# A minibinder on an epimerase-family protein: eighteen side-chain trials

## The surface and the starting design

The binder covers a mixed surface on its target, an NAD-dependent epimerase/dehydratase family protein from Bacteroidota. One side is rich in tryptophan and other aromatic side chains. The other is a set of loops and strand ends carrying several arginines and lysines, with a small greasy patch between them. The structures and the rankings here all come from computation, and are best read as reasonable guesses, not laboratory results.

Target sequence: MTVLLLGGTGRTGKLILSELLARGHAVKVIVRNKNKISINSPVLAVFEGSTLDETLMRSAMNGCDAVISALNISRYSDFPWSRLRTPELLMSATIKNVIAIAKEMKLKRVIVLSAWGVNETMADIPWWFRWTIRYSNIKYGYLDHGRQEDLLAASDLDWTAVRPVGLINSKAKKEIKVILNRKDKPSIIISRLDVARFAVKILEENTFLRLAPAISW

Starting binder, 71 residues: GILDNFSFAGAYNDDDDGTDDEKREATIRTLAVLDAVFKVHYGPDLTVQEMAKEMQLDDDAVDALEARLRQ

Predicted starting complex, target first:
């Protein structure tokens, strides 16, 4: 497949990029700084710029079979009270472009990384998780993920919103719990590597259409 | 430790920047805030083991939590 990957320089996004290439897909990436892409491949095309640039997005989406977004609302550090670094509405503004251009190009498959705790699942997360979101700058990410999900739900795309729990770095490969029922409870952590593997697996299998699975170890 | 690169999935930095020391410091600060919040919620005598149980951490993560709270 030919896949447009957004957020491909991030900790999870770079693992998605590596997984897509390792499985034989052609990949297009949009990055703010192309020097952050260290992979050289004849099937990797790098577009430098902003996902908010509609002309650039149209050029990158041309000829793609799917879009995967690993975009998030970034801060200057992982400390929840650190200041925002990206536009507050980056994901929702980007997905508006994706939806409009996908309709023009008859592209149907869109996978986004969201989060457990977005929209209706805010009520499902542990109290200390919710407290941290509510009283820090990480709320802006969860709010914009919610807007992105709402926009996708209102579209006719074959979207999936993957909702991971807390992210860690680990090379361990573990069984992933996949939860569509709000009565089942995920565990608290999952590796970024297993999130990346899951995103590429559901792309290849064309599964979880118009669903928002929570995933954990 | 297993928690040194923890982030909330809905609000993580989508660029892989910052040194390992900066990421570890962010984790230490975050856990220090959570420790204080847990002690307000459950009382000042709450042990690290009790906190870890409430956070649903496994045994390996309990050791990581204890080590970071000592710093």
């Amino acid at each position: 497949m030919t896949v447009l990957l957004l957020g491909g320089t991030g900790r999870t996004g770079k693992l998605i990029l590596s997984e897509l290439l390792a499985r034989g897909h052609a990949v297009k990436v949009i990055v703010r700084n192309k020097n952050k892409i260290s992979i050289n491949s004849p099937v990797l095309a790098v577009f430098e710029g902003s996902t908010l640039d509609e002309t650039l997005m149209r050029s990158a989406m041309n000829g793609c079979d799917a879009v995967i977004s690993a975009l998030n609302i970034s801060r200057y550090s992982d400390f929840p009270w650190s200041r925002l670094r990206t536009p507050e509405l980056l994901m929702s503004a980007t997905i508006k472009n994706v939806i409009a251009i996908a309709k023009e190009m008859k592209l149907k498959r869109v996978i986004v990384l969201s989060a457990w705790g977005v929209n209706e699942t805010m009520a499902d997360i542990p109290w200390w998780f919710r407290w941290t979101i509510r009283y820090s700058n990480i709320k802006y990410g969860y709010l914009d993920h919610g807007r992105q999900e709402d926009l996708l739900a209102a579209s006719d795309l074959d979207w999936t919103a993957v909702r991971p729990v807390g992210l860690i770095n680990s090379k361990a490969k573990k069984e992933i719990k996949v939860i569509l029922n709000r009565k089942d409870k995920p565990s608290i952590i999952i590796s970024r590597l297993d999130v990346a593997r899951f995103a590429v697996k559901i792309l290849e299998e064309n599964t979880f259409l118009r669903l928002a699975p929570a995933i954990s170890w | 430790g297993i928690l040194d690169n923890f982030s909330f999935a809905g609000a993580y930095n989508d660029d892989d920047d910052g040194t390992d020391d900066e990421k570890r410091e962010a984790t230490i600060r975050t856990l220090a805030v959570l420790d204080a919040v847990f002690k307000v919620h459950y009382g000042p005598d709450l042990t690290v083991q009790e906190m870890a149980k409430e956070m649903q951490l496994d045994d390996d993560a309990v050791d990581a939590l204890e080590a970071r709270l000592r710093q």

In the starting model, the binder's N-terminal loop ran along the target's Arg11, Asn72, Leu167 and Ile168, with the binder's Phe8 set among the target's Phe129, Thr132, Ile138 and Tyr142. The binder's first helix lay across the target's Phe79, Trp81, Trp127, Trp128 and Trp131. All changes below are in the binder, and each trial was compared with the reference, the best design so far.

## Trial 1: V33Y

Val33 sits on the first helix, where it rested against the target's Phe79, Trp81 and Trp131. The change to tyrosine brought in a larger ring with a hydroxyl. Set against the reference, the V33Y variant was predicted to be the inferior binder, and the reference stayed as it was. Tyr33 kept Trp81 and gained contact and a hydrogen bond with the target's Thr132, but lost Phe79 and Trp131. The binder's Ala26 also lost Phe79. Probably the bulkier side chain fitted less well among these aromatics, and one new hydrogen bond did not make up for it.

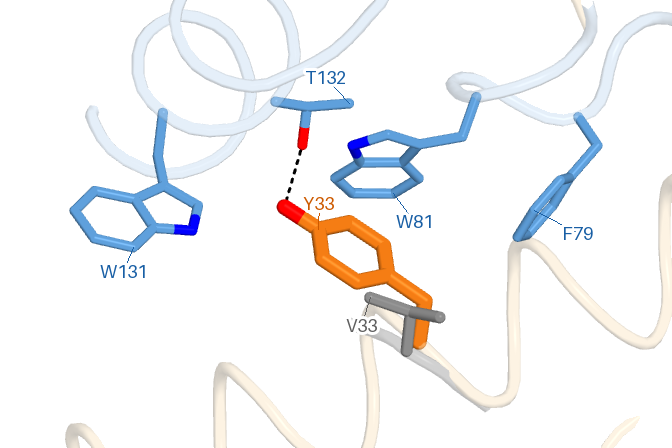
V33Y in close-up, with the old side chain in gray, the new one in orange and the target's Phe79, Trp81, Trp131 and Thr132 in blue. The close-ups each come from a single predicted structure, whose polar contacts are dashed; the text counts only contacts that most of the models share.

## Trial 2: A9K, A11S, Y12F, Q56F

Three of these changes fell in the N-terminal loop. Ala9 touched the target's Ala115, Pro164 and Leu167, and its backbone hydrogen-bonded to Asn72. Ala11 lay on Ile138, with a backbone hydrogen bond to Arg75. Tyr12 touched Asn72 and Leu167, and its side chain hydrogen-bonded to the backbone of Ala70. Gln56, farther along, only grazed Ile188. Of the two designs, the better predicted binder was the reference, by a large margin. The model did not settle on a placement for the variant, so its new contacts cannot be read. A long, charged lysine is an unlikely replacement for a small alanine on a greasy patch, but the four changes came together and the blame cannot be divided.

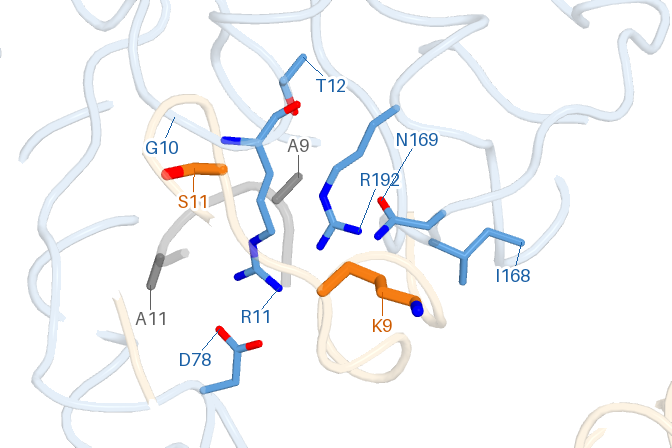
A9K and A11S, with the variant laid onto the earlier design's pose, near the target's Gly10, Arg11, Thr12, Asp78, Ile168, Asn169 and Arg192.

## Trial 3: A11D, Y12D, N13D, R29V

This trial put three aspartates in a row in the loop. Ala11 and Tyr12 had the contacts just described, Asn13 hydrogen-bonded to the target's Ser74, and Arg29 on the first helix lay against Phe79. With all four changes in place, predicted binding stayed about where it was, and the reference was kept. Asp11 formed a salt bridge with the target's Arg75, Asp12 with Arg11 and Arg192, and Asp13 with Arg11. Val29 still touched Phe79. Against those gains, Asp13 came close to the target's Asp78, a like charge, and the binder's Asp17 lost its salt bridge with Arg85. Gains and losses may have cancelled, though the set does not show which change did what.

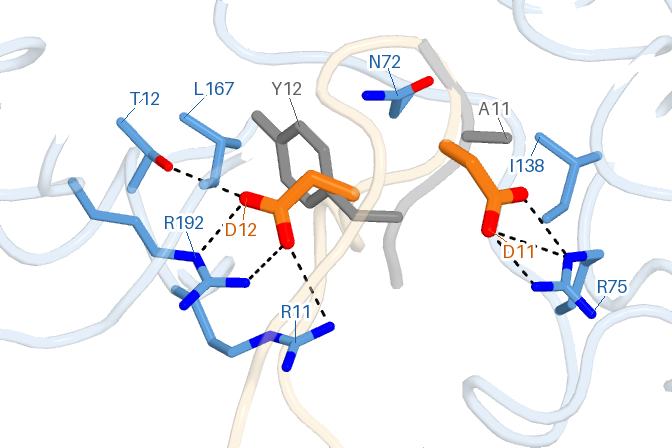
Y12D and A11D beside the target's Arg11, Thr12, Asn72, Arg75, Ile138, Leu167 and Arg192.

## Trial 4: F6N, D17S, A26V, R29I

Phe6 in the loop touched the target's Phe129, Gly166 and Ile168. Asp17 held a salt bridge with Arg85. On the helix, Ala26 met Asp78 and Phe79, and Arg29 met Phe79. Binding verdict for the four together: much worsened, by prediction, and the reference was unchanged. No trustworthy placement came out of the model, so there are no new contacts to compare. F6N swaps a greasy ring for a polar side chain and D17S removes a charge that faced an arginine. Either could have hurt, but neither was tested alone.

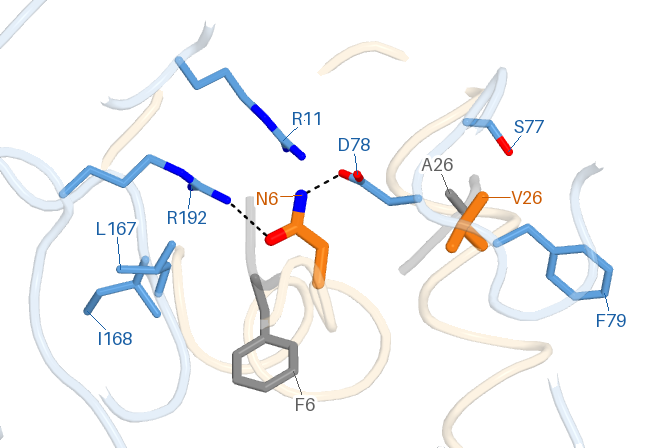
F6N and A26V near the target's Arg11, Ser77, Asp78, Phe79, Leu167, Ile168 and Arg192.

## Trial 5: A26S, R29M, Y42E, E54S

Ala26 and Arg29 had the helix contacts given above. Tyr42, near the end of that helix, lay against the target's Trp127 and hydrogen-bonded to it, while Glu54 on the second helix came only marginally near Trp128. The predicted effect on the binder's hold on the target was a far looser one, and the reference stood. Again the variant's placement was too uncertain to read. Y42E trades an aromatic ring beside a tryptophan for a charged chain, which is a plausible weakness, but the result belongs to the whole set.

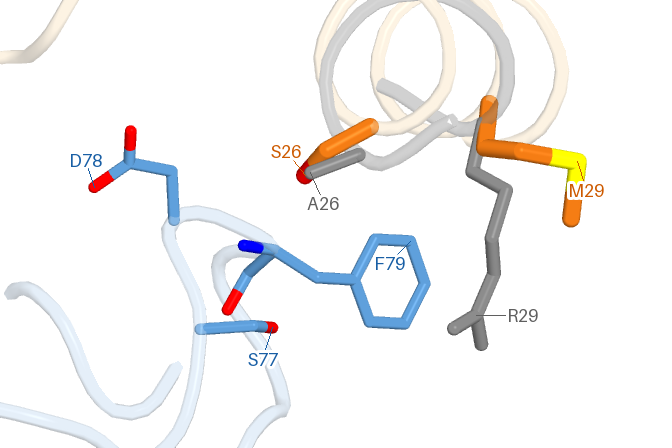
A26S and R29M near the target's Ser77, Asp78 and Phe79.

## Trial 6: H41Y

His41, on the first helix, lay against the target's Trp127. When the H41Y variant was set against the reference, the two were predicted to be practically indistinguishable, so the reference was kept. Tyr41 still rested on Trp127, and the only listed loss was the distant hydrogen bond from the binder's Asn13 to Ser74. One ring had replaced another on the same tryptophan, which may be why little changed.

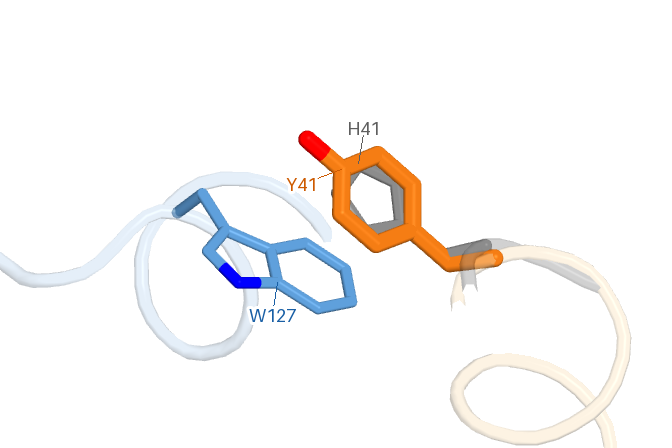
H41Y beside the target's Trp127.

## Trial 7: V37A

Val37, one turn earlier on the helix, touched the target's Trp127 and Trp131. Of the reference and the V37A variant, neither was predicted to be clearly the better binder, and the reference remained. The smaller Ala37 kept Trp131 but lost Trp127, and Asn13 again lost its hydrogen bond to Ser74. Other helix residues still covered Trp127, which may have softened the loss.

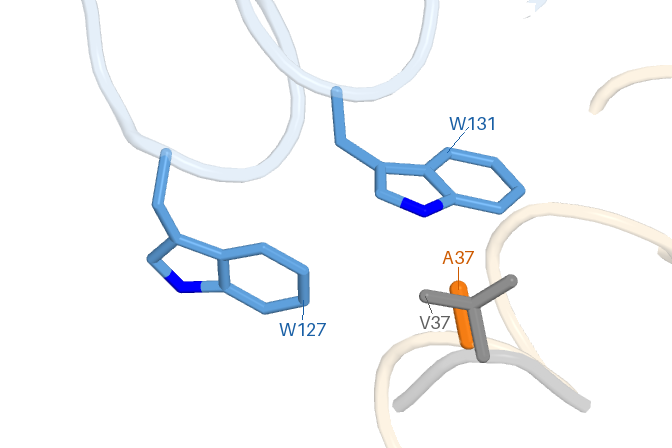
V37A beside the target's Trp127 and Trp131.

## Trial 8: D16E

Asp16, in the loop, touched the target's Arg11 and formed a salt bridge with Lys14. The change to glutamate kept the charge and lengthened the chain. Predicted binding stayed about where it was, with no change of reference. Glu16 made only faint contact with Thr9, Lys14 and Lys36. The negative charge remained near basic residues, which may be what matters most here.

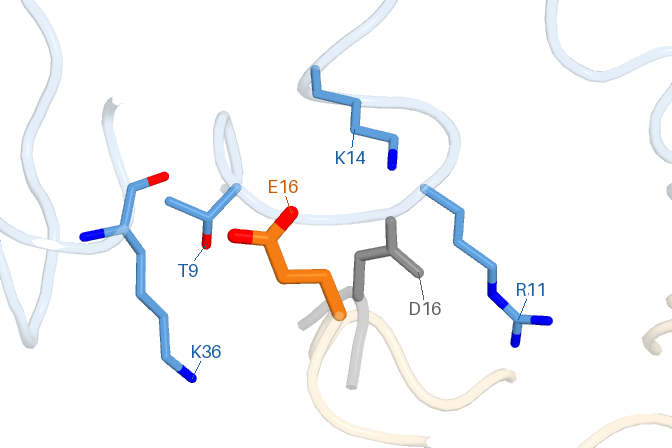
D16E near the target's Thr9, Arg11, Lys14 and Lys36.

## Trial 9: Y12D

This change tested one member of the trial 3 set by itself. Tyr12 touched the target's Asn72 and Leu167, and its side chain hydrogen-bonded to the backbone of Ala70. Binding verdict for Y12D in the binder: greatly improved, by prediction. The variant became the new reference, and Asp12 was carried forward. Asp12 formed salt bridges with the target's Arg11 and Arg192 and kept Leu167. The likely reason is opposite charge: an acid now faced two arginines. Since the trial 3 set had only broken even, its other three changes probably cost something in combination.

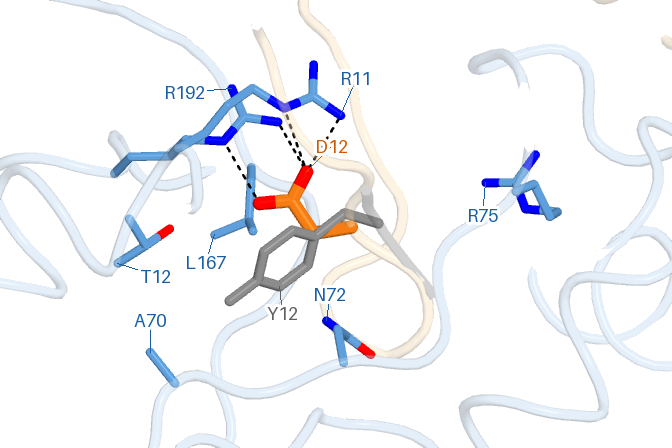
Y12D beside the target's Arg11, Thr12, Ala70, Asn72, Arg75, Leu167 and Arg192.

## Trial 10: A9E, D15E, M55F, Q56L

Ala9 still had its greasy contacts and its backbone hydrogen bond to Asn72. In the new reference, Asp15 formed a salt bridge with the target's Lys14, Met55 lay on Trp128, and Gln56 on Ile188. The four changes together were predicted to loosen the binder's hold on the target, and the reference was retained. Glu9 reached Arg75 in a salt bridge and hydrogen-bonded to Asn72, but gave up Ala115, Pro164 and Leu167. Glu15 paired with Lys36 instead of Lys14, Phe55 kept Trp128, and Leu56 made less of Ile188. The lost greasy contacts at position 9 may have contributed, but the trial does not isolate them.

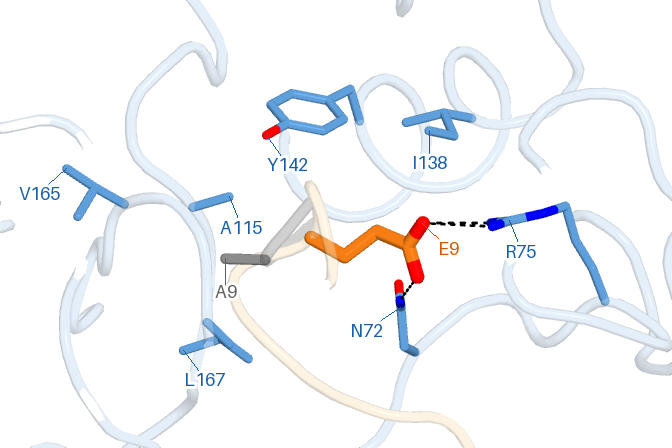
A9E near the target's Asn72, Arg75, Ala115, Ile138, Tyr142, Val165 and Leu167.

## Trial 11: F8Y

Phe8 sat among the target's Phe129, Thr132, Ile133, Ile138 and Tyr142. The change added just a hydroxyl. Set against the reference, the F8Y variant was predicted to be inferior, and Phe8 stayed. Tyr8 kept every one of those neighbors and even gained a hydrogen bond to Thr132. The contacts alone do not explain the loss; one possibility is the cost of placing a polar group in mostly greasy surroundings.

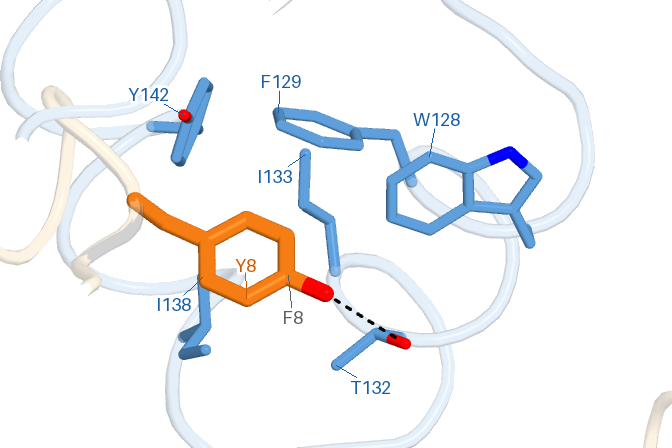
F8Y among the target's Trp128, Phe129, Thr132, Ile133, Ile138 and Tyr142.

## Trial 12: R29Y

Arg29 lay against the target's Phe79. Of the reference and the R29Y variant, the better predicted binder was the reference, which was therefore kept. Tyr29 touched the same Phe79, and no other contact was listed as changed. Nothing in the contacts accounts for the drop.

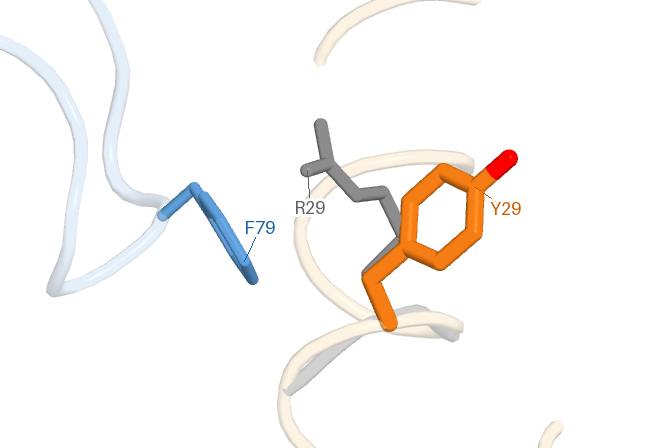
R29Y beside the target's Phe79.

## Trial 13: G18I

Gly18, in the loop just before the first helix, had no lasting contact with the target. With isoleucine there, binding was predicted to get better, and the variant became the reference, carrying Asp12 and Ile18. Ile18 rested on the target's Ser77, and the binder's Asp14 gained a hydrogen bond to Ser74, while Ile2 lost Ile168. A side chain where there had been none probably added useful contact.

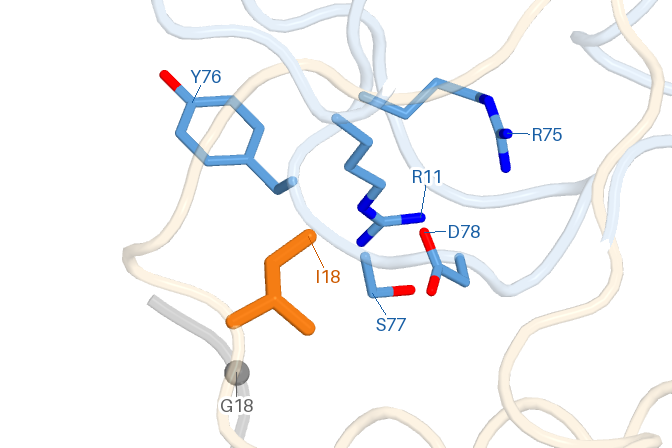
G18I near the target's Arg11, Arg75, Tyr76, Ser77 and Asp78.

## Trial 14: A9V

Ala9 was changed again, this time alone and to a slightly larger greasy residue. It still touched the target's Ala115, Pro164 and Leu167. Binding verdict for A9V: steady, by prediction, and the reference kept its alanine. Val9 held all the old contacts, including the backbone hydrogen bond to Asn72, and added Val165. Small shifts elsewhere went both ways, with Phe8 losing Ile133 and Phe6 gaining Ile168, which may be why the extra contact brought no clear gain.

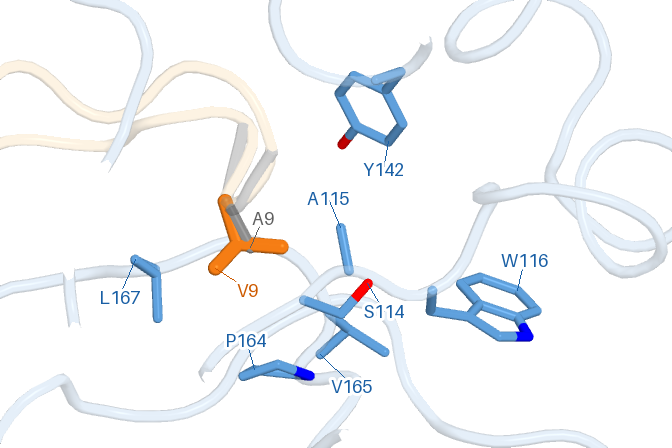
A9V among the target's Ser114, Ala115, Trp116, Tyr142, Pro164, Val165 and Leu167.

## Trial 15: K23H, V40K, H41R, A67E

Lys23, on the first helix, sat near the target's Arg11, a like charge. His41 lay on Trp127. Val40 and Ala67 had no lasting contact with the target. The predicted effect of the four changes was a tighter hold, and all four were carried into the new reference. His23 hydrogen-bonded to the target's Arg11 and Asp78, Arg41 stayed on Trp127, and Lys40 and Glu67 still touched nothing on the target. Relief of the repulsion at position 23 is the most visible candidate for the gain, but it was not tested alone.

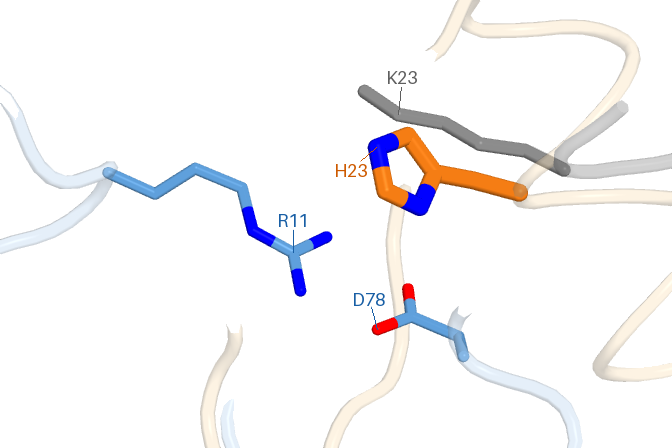
K23H beside the target's Arg11 and Asp78.

## Trial 16: N5H, D12Q, A26V, F38Y

Asn5 hydrogen-bonded to the target's Arg11 and touched Asn169, and its backbone hydrogen-bonded to Arg192. Asp12 held its salt bridges with Arg11 and Arg192. Ala26 met Asp78 and Phe79, and Phe38 lay on Trp127 and Trp128. Set against the reference, this variant was predicted to be far inferior, and none of its changes was kept. Gln12 still touched both arginines and hydrogen-bonded to Arg192, but without a charge the salt bridges were gone. His5 lost its bond to Arg11, Tyr38 lost Trp128, and Val26 kept its contacts. The missing charge at position 12 is a likely contributor, though not a proven one.

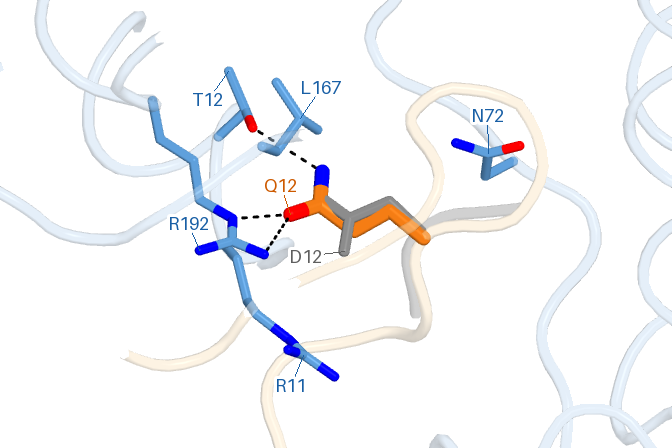
D12Q near the target's Arg11, Thr12, Asn72, Leu167 and Arg192.

## Trial 17: D15H

In the current reference, Asp15 had no lasting contact with the target. Of the two designs, the reference was predicted to be the better binder, so Asp15 stayed. His15 touched the target's Arg85, and the binder's Glu54 lost a hydrogen bond to Trp127. The change removed a negative charge from a region where the target has several basic residues, which may explain the loss.

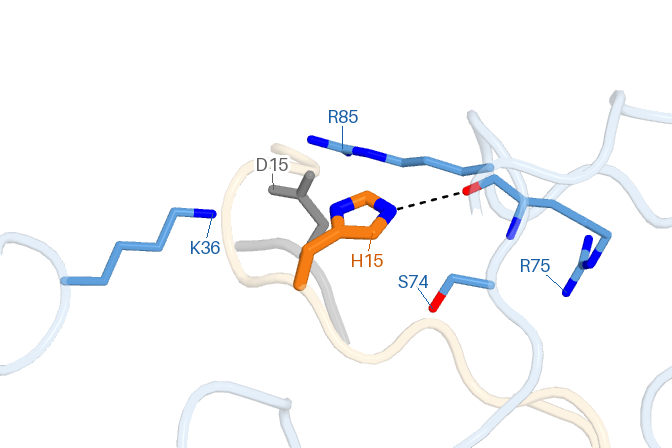
D15H near the target's Lys36, Ser74, Arg75 and Arg85.

## Trial 18: S7N

Ser7 was paired backbone to backbone with the target's Leu167. With asparagine there, predicted binding stayed about where it was, and Ser7 was kept. Asn7 preserved the backbone pairing and added a hydrogen bond to the target's Asp78. The pairing does not depend on the side chain, which fits the small effect.

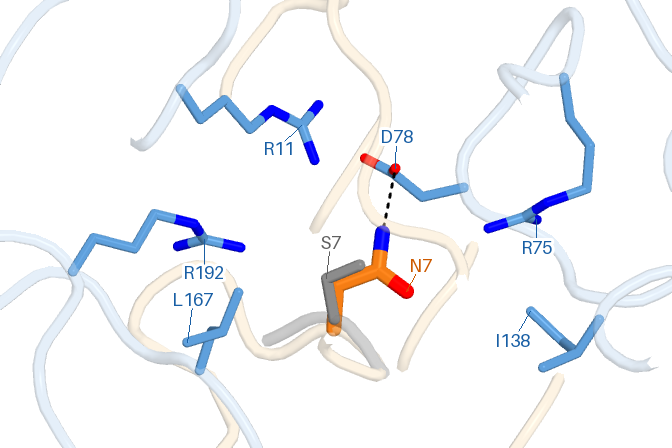
S7N near the target's Arg11, Arg75, Asp78, Ile138, Leu167 and Arg192.

## The best design overall

The best design was the one that came out of trial 15, with Y12D, G18I, K23H, V40K, H41R and A67E. It was predicted to bind far better than the starting design, and its modelled interface was a confident one.

Best binder: GILDNFSFAGADNDDDDITDDEHREATIRTLAVLDAVFKKRYGPDLTVQEMAKEMQLDDDAVDALEERLRQ

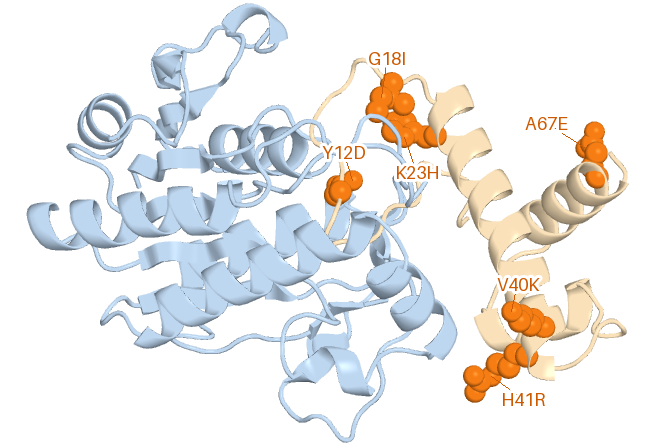
The whole final complex, with the target in pale blue, the binder in pale orange and the side chains that differ from the start as orange spheres.

## What this target wants from a binder

The predictions favor a negative charge at binder position 12, facing the target's Arg11 and Arg192. Aspartate alone gave a large gain over tyrosine, and the sets that put phenylalanine or glutamine there fell far behind. Nearby, aspartate did better than histidine at position 15, and aspartate and glutamate were equivalent at position 16. More acid is not always better: the set that added aspartates at positions 11 and 13 as well gained nothing, and position 13 lies close to the target's Asp78.

In the greasy patch, the predictions favor phenylalanine at position 8, where even one added hydroxyl was costly. Position 9 accepts alanine or valine, while the sets that placed lysine or glutamate there lost ground. Position 7 tolerates serine or asparagine, since its backbone makes the pairing.

Along the helix, valine is preferred to tyrosine at position 33, against the target's Phe79, Trp81 and Trp131. Position 37 tolerates valine or alanine, and position 41 accepts histidine or tyrosine, with arginine also present in an improved set. Arginine is preferred to tyrosine at position 29, for reasons the contacts do not show. Isoleucine helps at position 18, and histidine at position 23 is promising but untested alone.

Some cautions remain tentative because the changes came in groups. Replacing Phe6, Ala26, Phe38 or Tyr42 always coincided with a large predicted loss, so keeping them is the safer choice. The broader pattern is to match charge to the target's arginines and lysines, keep greasy side chains where the target is greasy, and avoid bulk or polarity where a smaller or plainer side chain already fits.